# Fitting a nanobody to an alanine-rich helix

An alanine-rich helix gives a binder little to hold: small methyl groups, a backbone mostly busy with its own hydrogen bonds, and few charges. That was the problem at this site on a C_GCAxxG_C_C family protein from Akkermansiaceae, possibly one domain of the full protein. Every structure and binding effect described here was computed, and none was measured at the bench.

Target sequence: MERIEQALATFRQKPLMYNCAQTVCAAFGREDLVESMASCGGGRAPEGTCGALYGAMQVMPEKSAALLAAFVAANGASTCRELKGCNRVPCQECVRRAASILVELGA

Starting nanobody: EVQLVESGGGQVETGGSLRLSCQASGSTSRINLMAWFRQRPGKEREFVATIIISNGKATYGSSVKGRFTISRDNAKSTVYLQMNSLKPEDTAVYYCYALWGLDESWGQGTQVTVSS

A model of the two together, with the target as the first chain:
Amino acid sequence: MERIEQALATFRQKPLMYNCAQTVCAAFGREDLVESMASCGGGRAPEGTCGALYGAMQVMPEKSAALLAAFVAANGASTCRELKGCNRVPCQECVRRAASILVELGA
Amino acid sequence: EVQLVESGGGQVETGGSLRLSCQASGSTSRINLMAWFRQRPGKEREFVATIIISNGKATYGSSVKGRFTISRDNAKSTVYLQMNSLKPEDTAVYYCYALWGLDESWGQGTQVTVSS
């Protein structure tokens, strides 16, 4: 819970202006991944994947299938286009959900 | 332990249909969700569809939405993937997946080939 709340508090805040992927990685102590995630916001992650989900998959790559399946089951989609469009899931909720699933999986 | 066995793969022409089955055995009461993933030639494994076992809620990847339907038969511990309007880009090995507690299980994979 504390990590999830910290992620939400820092998401898109000055001075860092972290995107969804950077926020998730930073919240789970993976500052080493933050720079590489700079290009993964706004639907630019591979295959248009949600940045929050993609960042979580980099935190626990061995559980990528579980993260994806659980995220899609909860939010209805895995891509930014679909989440923002048809499912109307805001980026803040994507960060919350991805972080929650990471905690549940033992991250 | 949860074990998964896929069946129903094969060869079909563009526009055709196939139905995949995945039967779960073992600790099936622990299964939270089941899903289908696929691996296209030269590509990484990608999500296709998932279903929450307790309530039947289904969710689909964007490339298959409207063409594929995942469903369940809890009495048989089986999920299905009905694949309609198949395209050559649907050619892949399809893997059944189960998340049970904190653990995951994969099937052996079944080949689907869509000829043009």
């Amino acid at each position: 819970m504390e990590r999830i709340e910290q992620a939400l508090a820092t998401f898109r805040q000055k001075p860092l202006m972290y995107n969804c992927a950077q926020t998730v990685c930073a919240a789970f102590g993976r500052e080493d991944l933050v720079e590489s995630m700079a290009s993964c916001g706004g639907g630019r992650a591979p295959e248009g994947t949600c940045g929050a989900l993609y960042g979580a998959m980099q935190v626990m790559p061995e559980k990528s299938a579980a993260l994806l399946a659980a995220f899609v089951a909860a939010n209805g989609a895995s891509t930014c286009r679909e989440l923002k469009g048809c499912n109307r899931v805001p980026c803040q909720e994507c960060v919350r959900r991805a972080a929650s699933i990471l905690v549940e999986l033992g991250a | 332990e949860v074990q998964l066995v896929e069946s129903g793969g094969g060869q079909v022409e563009t526009g055709g249909s196939l139905r995949l089955s995945c039967q779960a055995s073992g600790s099936t009461s622990r299964i939270n969700l089941m899903a289908w993933f696929r691996q296209r030639p030269g590509k990484e494994r990608e999500f296709v569809a998932t279903i929450i076992i307790s309530n039947g809620k289904a969710t689909y990847g964007s490339s298959v939405k409207g063409r594929f339907t995942i469903s369940r038969d809890n009495a048989k511990s089986t999920v299905y993937l009905q694949m309609n309007s198949l395209k050559p880009e649907d050619t892949a090995v399809y893997y059944c997946y189960a998340l049970w507690g904190l653990d995951e299980s994969w099937g052996q994979g079944t080949q689907v080939t869509v000829s043009s």

Residues are numbered sequentially along each chain, without an antibody numbering scheme. The nanobody began with its framework and binding loops (CDRs) against the target's Ala65 to Gly76 stretch, and with its Lys65 in a salt bridge to target Glu82. Each round made swaps in the running best, initially this starting design.

Round 1. L102H and E104L changed CDR3, where Leu102 made a backbone hydrogen bond to target Lys63 and Glu104 grazed target Glu62, Lys63, Ala65 and Ala66. Predicted binding was far weaker. No reliable pose emerged. Removing an acid near the target's lysine may have hurt, but the two swaps could not be separated.

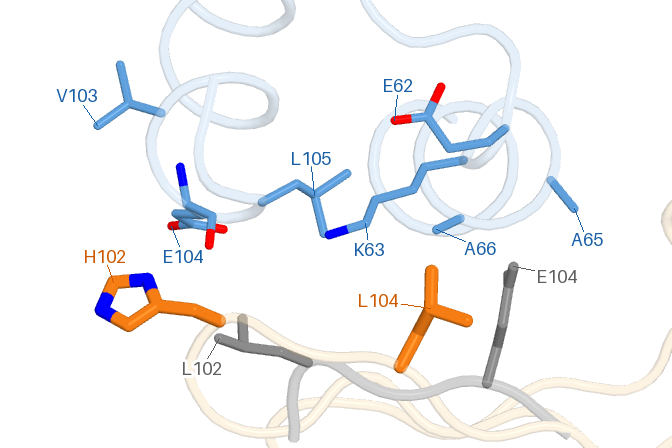
L102H and E104L near target Glu62, Lys63 and Leu105, with old side chains gray, new ones orange and target residues blue. Throughout, dashed lines are the polar contacts of just the one model drawn; some don't hold up in repeat predictions, and the text doesn't count them.

Round 2. W100Y replaced a CDR3 tryptophan that had no steady contact with the target. The swap was predicted to be harmless, though no help, and was not kept. Tyrosine made no lasting contact either, suggesting that this position lay outside the interface.

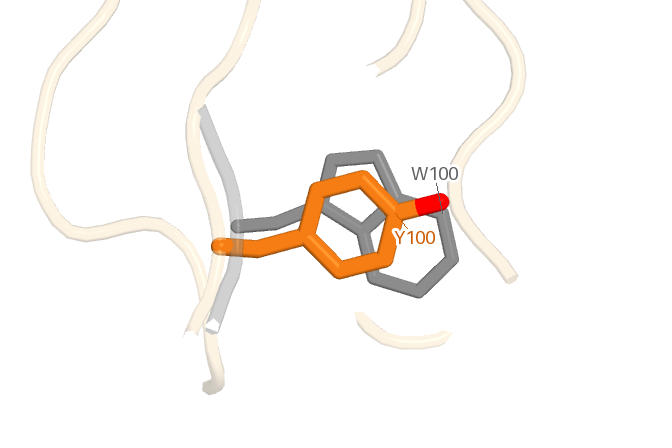
W100Y, with no target residue close enough to be drawn.

Round 3. L33I, T50R and L102I touched all three CDRs. Leu33 had rested on target Ala69 and Thr50 on Ala73, while Leu102 bonded to Lys63. Computed binding fell sharply, and the nanobody could not be placed with confidence. A long, charged arginine against the alanines was a plausible culprit, though not an isolated one.

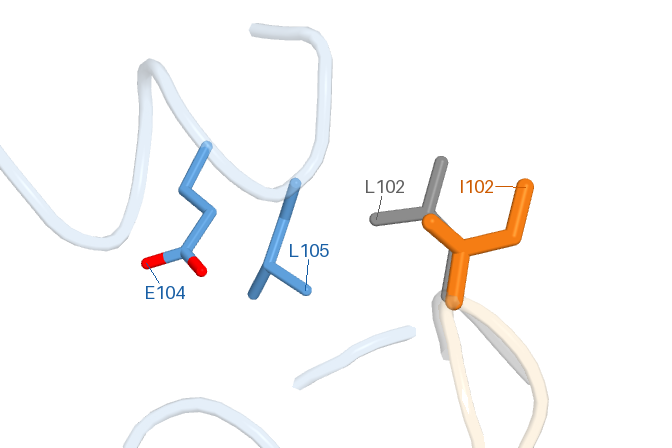
L102I beside target Glu104 and Leu105, with the variant laid onto the earlier pose.

Round 4. I52W exchanged a CDR2 isoleucine that leaned on target Ala73. This was predicted to impair binding severely, leaving no trustworthy pose. With only a methyl group opposite, there was probably no pocket to receive the indole ring.

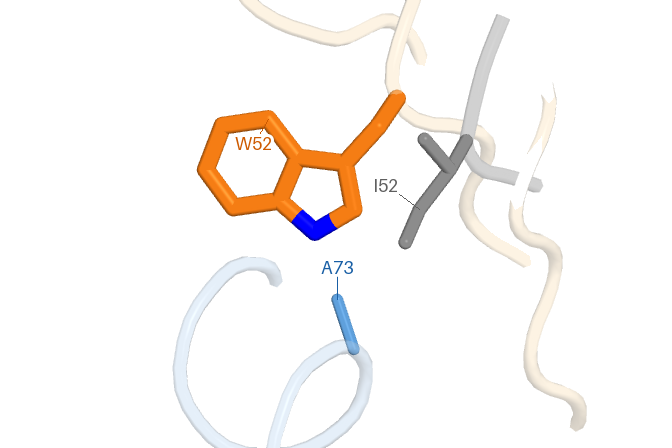
I52W beside target Ala73.

Round 5. T59Y, Y97I and L102R came together. Thr59 had lain against target Val72 and Gly76, Tyr97 touched Ala65 and hydrogen-bonded to the Ala66 backbone, and Leu102 bonded to Lys63. Predicted binding held about level, so the running best stayed. Tyr59 added contact with target Ala73 and the nanobody's Glu104 settled on Ala66, while Ile97 kept Ala65 but lost the hydrogen bond. Arg102 retained the Lys63 bond. Gains and losses may have cancelled.

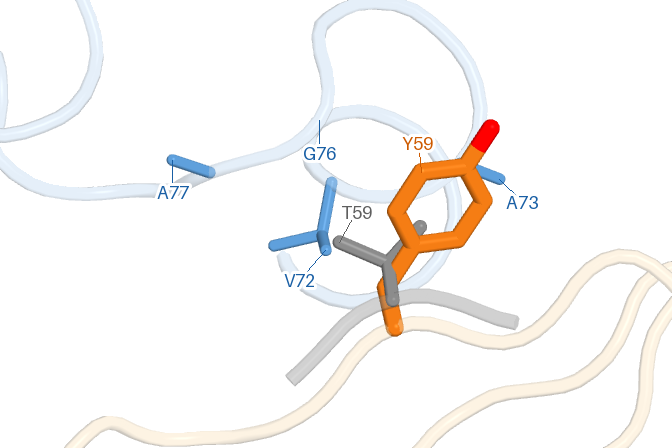
T59Y among target Val72, Ala73, Gly76 and Ala77.

Round 6. L33S, Y97P and L99Y altered the leucine on target Ala69, the tyrosine on Ala65 and Ala66, and a leucine that brushed Ala66. The set was predicted to be very harmful and gave no dependable pose. Serine offers little nonpolar surface and proline can distort a strand, so there were several suspects.

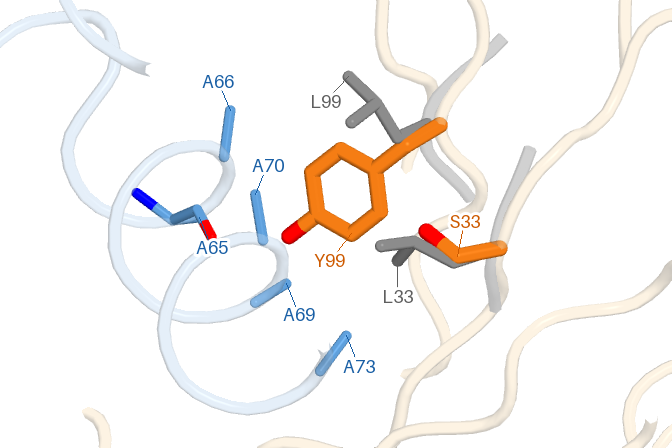
L99Y and L33S near target Ala66, Ala69 and Ala73, with the variant laid onto the earlier pose.

Round 7. E104W changed only the nanobody glutamate that skimmed target Glu62, Lys63, Ala65 and Ala66. Computed binding dropped steeply, with no convincing pose. Those light contacts had understated the position's importance. As in round 1, a hydrophobic group had replaced an acid beside a charged loop, and either the lost charge or the added bulk could have mattered.

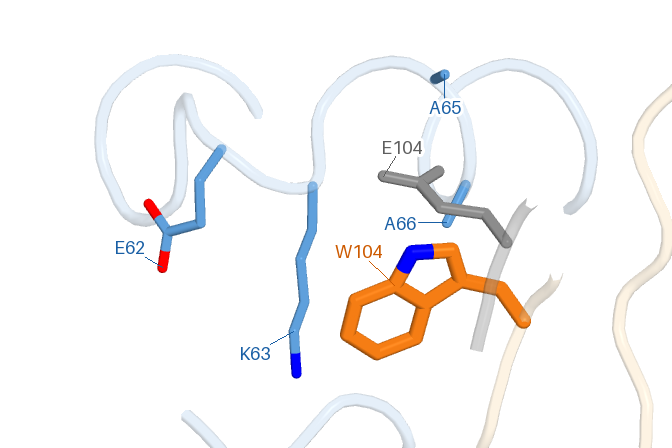
E104W facing target Glu62, Lys63, Ala65 and Ala66.

Round 8. L102S and E104Y revisited the two CDR3 residues beside target Lys63, one bonded to it through the backbone and one just within reach. Predicted binding was much weaker, and the pose was uncertain. Serine's share was unknown, but leucine, tryptophan and tyrosine in place of the nanobody's Glu104 had now all accompanied large losses.

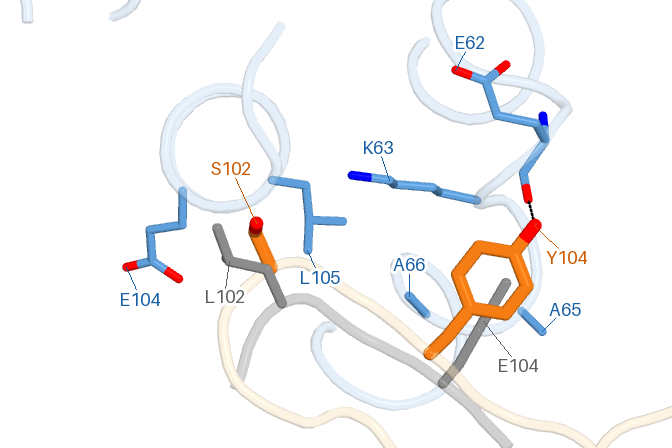
E104Y and L102S near target Glu62, Lys63, Glu104 and Leu105.

Round 9. K57R and L99V replaced a lysine hydrogen-bonded to the target's Ala73 backbone and the leucine brushing Ala66. Together they were predicted to impair binding heavily. No credible pose remained, and the earlier contacts did not explain why such conservative swaps cost so much.

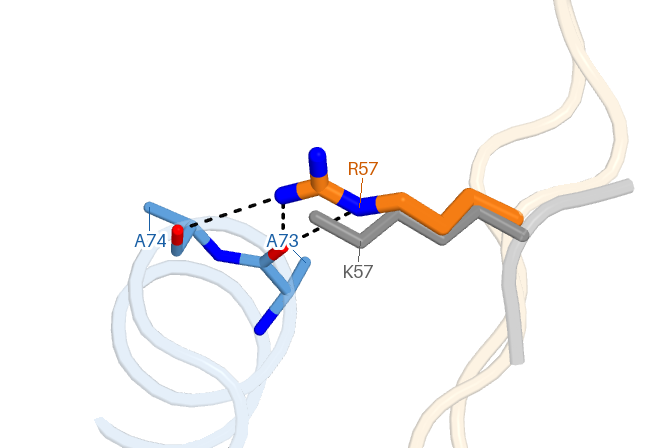
K57R beside target Ala73 and Ala74.

Round 10. T50S, S54R and W100Y were combined. Only Thr50 had a steady contact, on target Ala73. Computed binding went up, and all three entered the running best. Ser50 just grazed target Val72, Ile52 gained contact with that valine, and nanobody Ser62 formed a backbone hydrogen bond to target Glu47. Arg54 and Tyr100 held no steady contacts. Losing a methyl group at 50 may have eased the fit, although a contribution from the others could not be excluded.

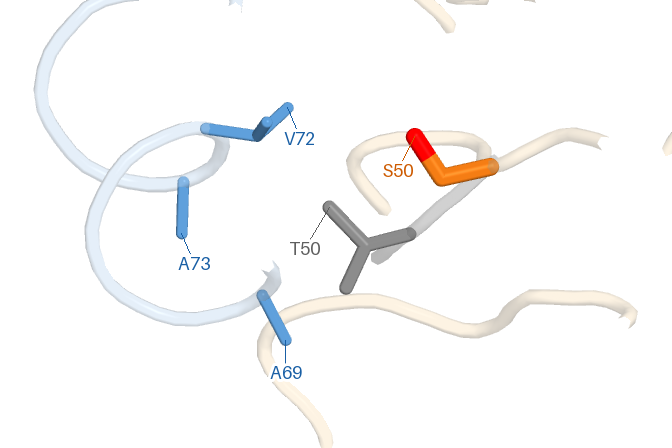
T50S facing target Ala69, Val72 and Ala73.

Round 11. L33F replaced a CDR1 leucine that now touched target Ala69, Val72 and Ala73. The swap was predicted to be harmful. Phenylalanine kept the first two contacts but lost Ala73, and framework Phe37 left target Leu68, although Lys57 gained a bond to the Gly76 backbone. The rigid ring probably fitted the helix less snugly.

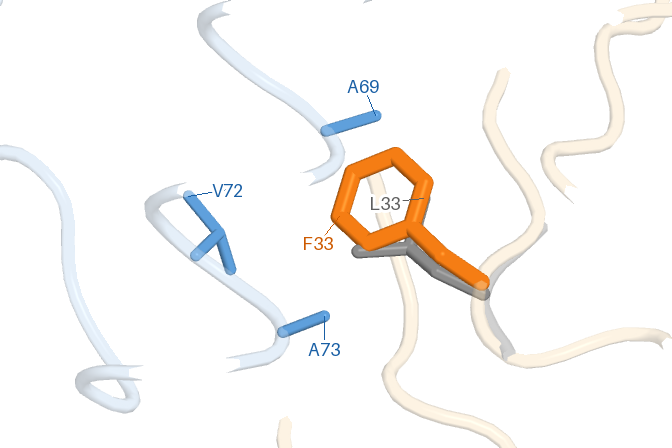
L33F against target Ala69, Val72 and Ala73.

Round 12. T59G removed a side chain that by now only skirted target Val72, Gly76, Ala77 and Ser78. Predicted binding was stronger, and glycine was carried forward. The pose shifted: framework Phe47 gained target Ala69 and Val72, and Ser50 hydrogen-bonded to the Ala69 backbone. Leu33 gave up Val72 and Ala73, and Phe37 lost Leu68. Glycine itself hardly touched the target, so it probably helped by letting its neighbors reseat.

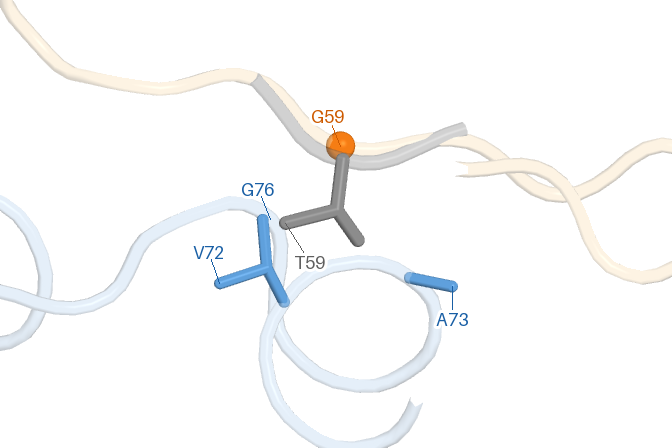
T59G near target Val72, Ala73 and Gly76, with the old binder laid onto the new pose.

Round 13. G59P, Y97L and L99I changed that glycine, the tyrosine on target Ala65 and Ala66, and a leucine now lying on Ala66 and Leu105. Computed binding plunged, and no clear pose survived. Proline may have strained the backbone at 59. Losing Tyr97 was a less complete explanation, since round 5 had tolerated isoleucine there.

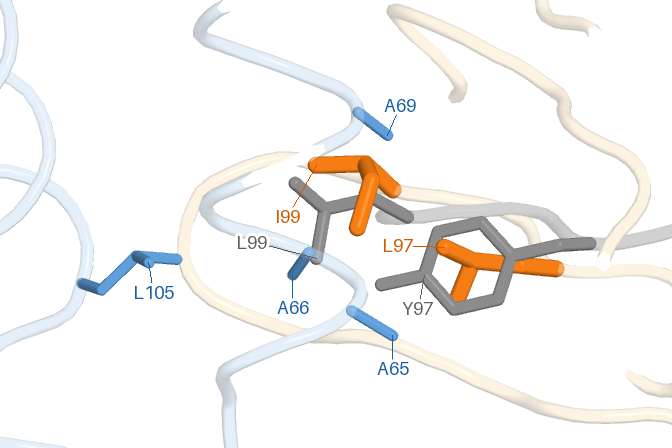
Y97L and L99I near target Ala65, Ala66, Ala69 and Leu105.

Round 14. I51V, G59L and L99F replaced two residues in slight contact with target Ala73, plus the leucine on Ala66 and Leu105. Predicted binding was weaker. Val51 made no steady contact, while Leu59 reached target Val72 and Ala77 and Phe99 covered Ala66, Ala69 and Ala70. But the pose moved, undoing round 12's gains at Phe47 and Ser50. The larger side chains may have won local contacts at the expense of the overall fit.

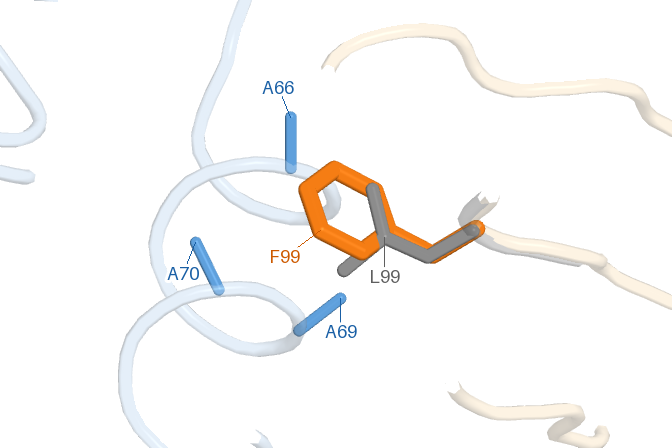
L99F over target Ala66, Ala69 and Ala70, with the old binder laid onto the new pose.

Round 15. I52G and L102R replaced the isoleucine on target Ala73 and the leucine that bonded to Lys63 and touched Leu105. The pair was predicted to improve binding and joined the running best. Gly52 only brushed Ala73, and Tyr97 gained Ala69. Arg102 kept leucine's contacts, reached target Gly106 and hydrogen-bonded to the backbone of target Glu104. Arginine suits the exposed carbonyls at a helix end, but it had brought no net gain in round 5, so the credit may have been shared.

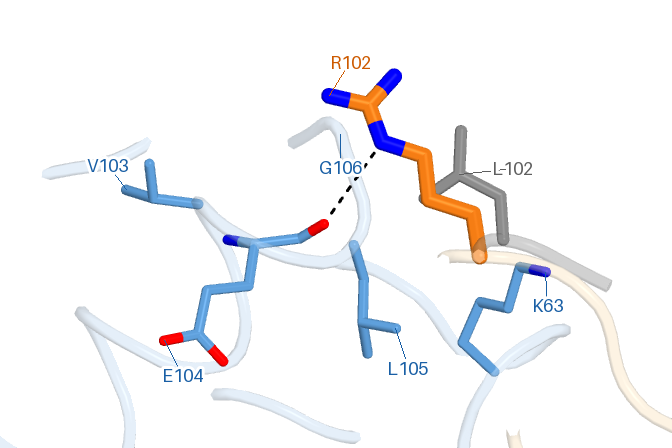
L102R beside target Lys63, Glu104, Leu105 and Gly106.

Round 16. K57L and A58Y changed a lysine now bonded to the target's Ala74 backbone and an alanine grazing Val72, Ala73 and Gly76. Computed binding was essentially unchanged, and neither swap was kept. Leu57 lost the bond, while Tyr58 made a backbone-to-backbone one with Ala73, perhaps an even trade.

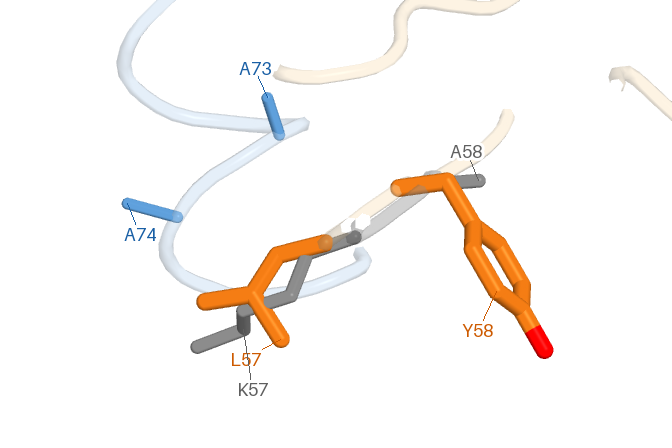
A58Y and K57L next to target Ala73 and Ala74.

Round 17. R102F replaced the arginine linking target Lys63 with Glu104, Leu105 and Gly106. Computed binding went down. Phenylalanine kept the Lys63 bond and lay against target Glu104 and Leu105, but lost Gly106 and the hydrogen bond to Glu104. This single swap suggested that arginine's polar tip was useful here.

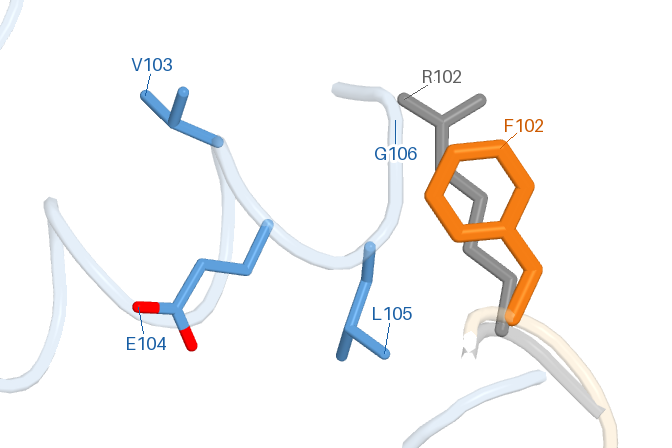
R102F near target Val103, Glu104, Leu105 and Gly106.

Round 18. Y97N exchanged the tyrosine that covered target Ala65 and Ala69 and bonded to the Ala66 backbone. It was predicted to impair binding. Asparagine held no steady contact, Arg102 lost its bond to target Glu104, and the nanobody's own Glu104 lost a salt bridge to Lys63. New contacts from Phe37 and Ser62 did not compensate. A short polar side chain probably could not cover the alanines.

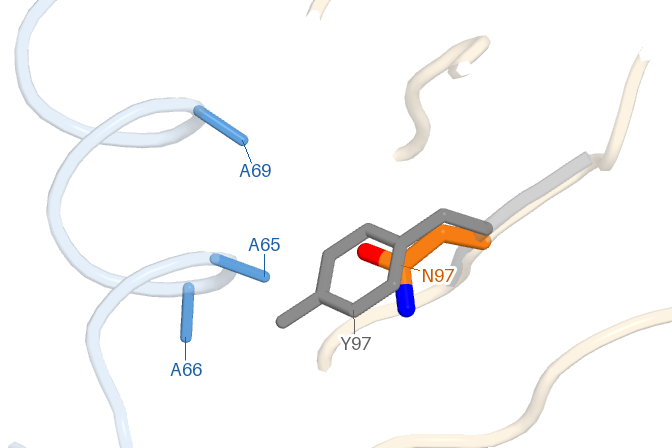
Y97N opposite target Ala65, Ala66 and Ala69.

Round 19. S50T, G56D and G59T restored two original threonines and added an acid. Ser50 had bonded to the target's Ala69 and Ala73 backbones, Gly56 had no steady contact, and Gly59 grazed Val72, Ala73 and Gly76. Predicted binding was weaker. The threonines regained their starting contacts and Asp56 found none. Ser50's bonds vanished, as did those from Lys57 to target Ala74 and Tyr60 to Gly76, and Phe47 left Ala69. The branched side chains likely held the helix away.

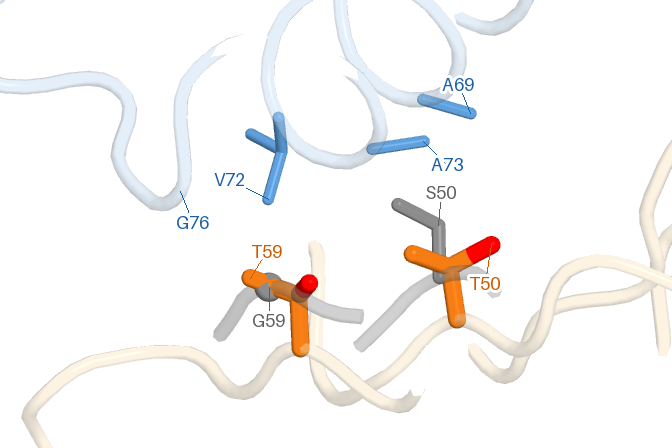
S50T and G59T along target Ala69, Val72, Ala73 and Gly76.

The overall best was the round 15 design, carrying T50S, I52G, S54R, T59G, W100Y and L102R. Its predicted binding was far stronger than the start's, with moderate confidence in the modelled interface.

Final nanobody: EVQLVESGGGQVETGGSLRLSCQASGSTSRINLMAWFRQRPGKEREFVASIGIRNGKAGYGSSVKGRFTISRDNAKSTVYLQMNSLKPEDTAVYYCYALYGRDESWGQGTQVTVSS

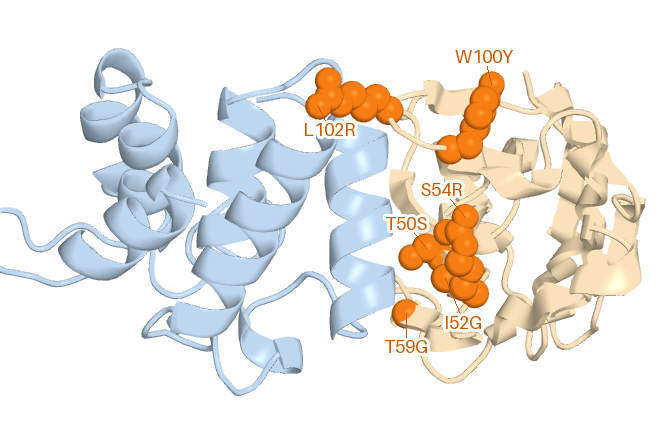
The final complex, with the target pale blue, the binder pale orange and side chains that differ from the start as orange spheres.

The predictions favor a binder that lies close along this helix. Nonpolar surface from nanobody Leu33, Phe37, Phe47, Tyr97, Leu99 and Trp106 covers the target's alanines, Leu68, Val72 and Leu105. Small residues suit CDR2: serine at 50, glycine at 59 and, less certainly, glycine at 52. They appear to make room for hydrogen bonds from Ser50, Lys57 and Tyr60 to the target's backbone. At the edges, the favored design pairs its Glu104 with target Lys63 and its Lys65 with Glu82, and sets Arg102 against the helix end at target Glu104.

The predictions argue against large rings at 33 and 52, a short polar residue at 97, phenylalanine in place of Arg102, and hydrophobic replacements for the binder's Glu104. Added bulk at 59 never came with a gain, even when it made new contacts.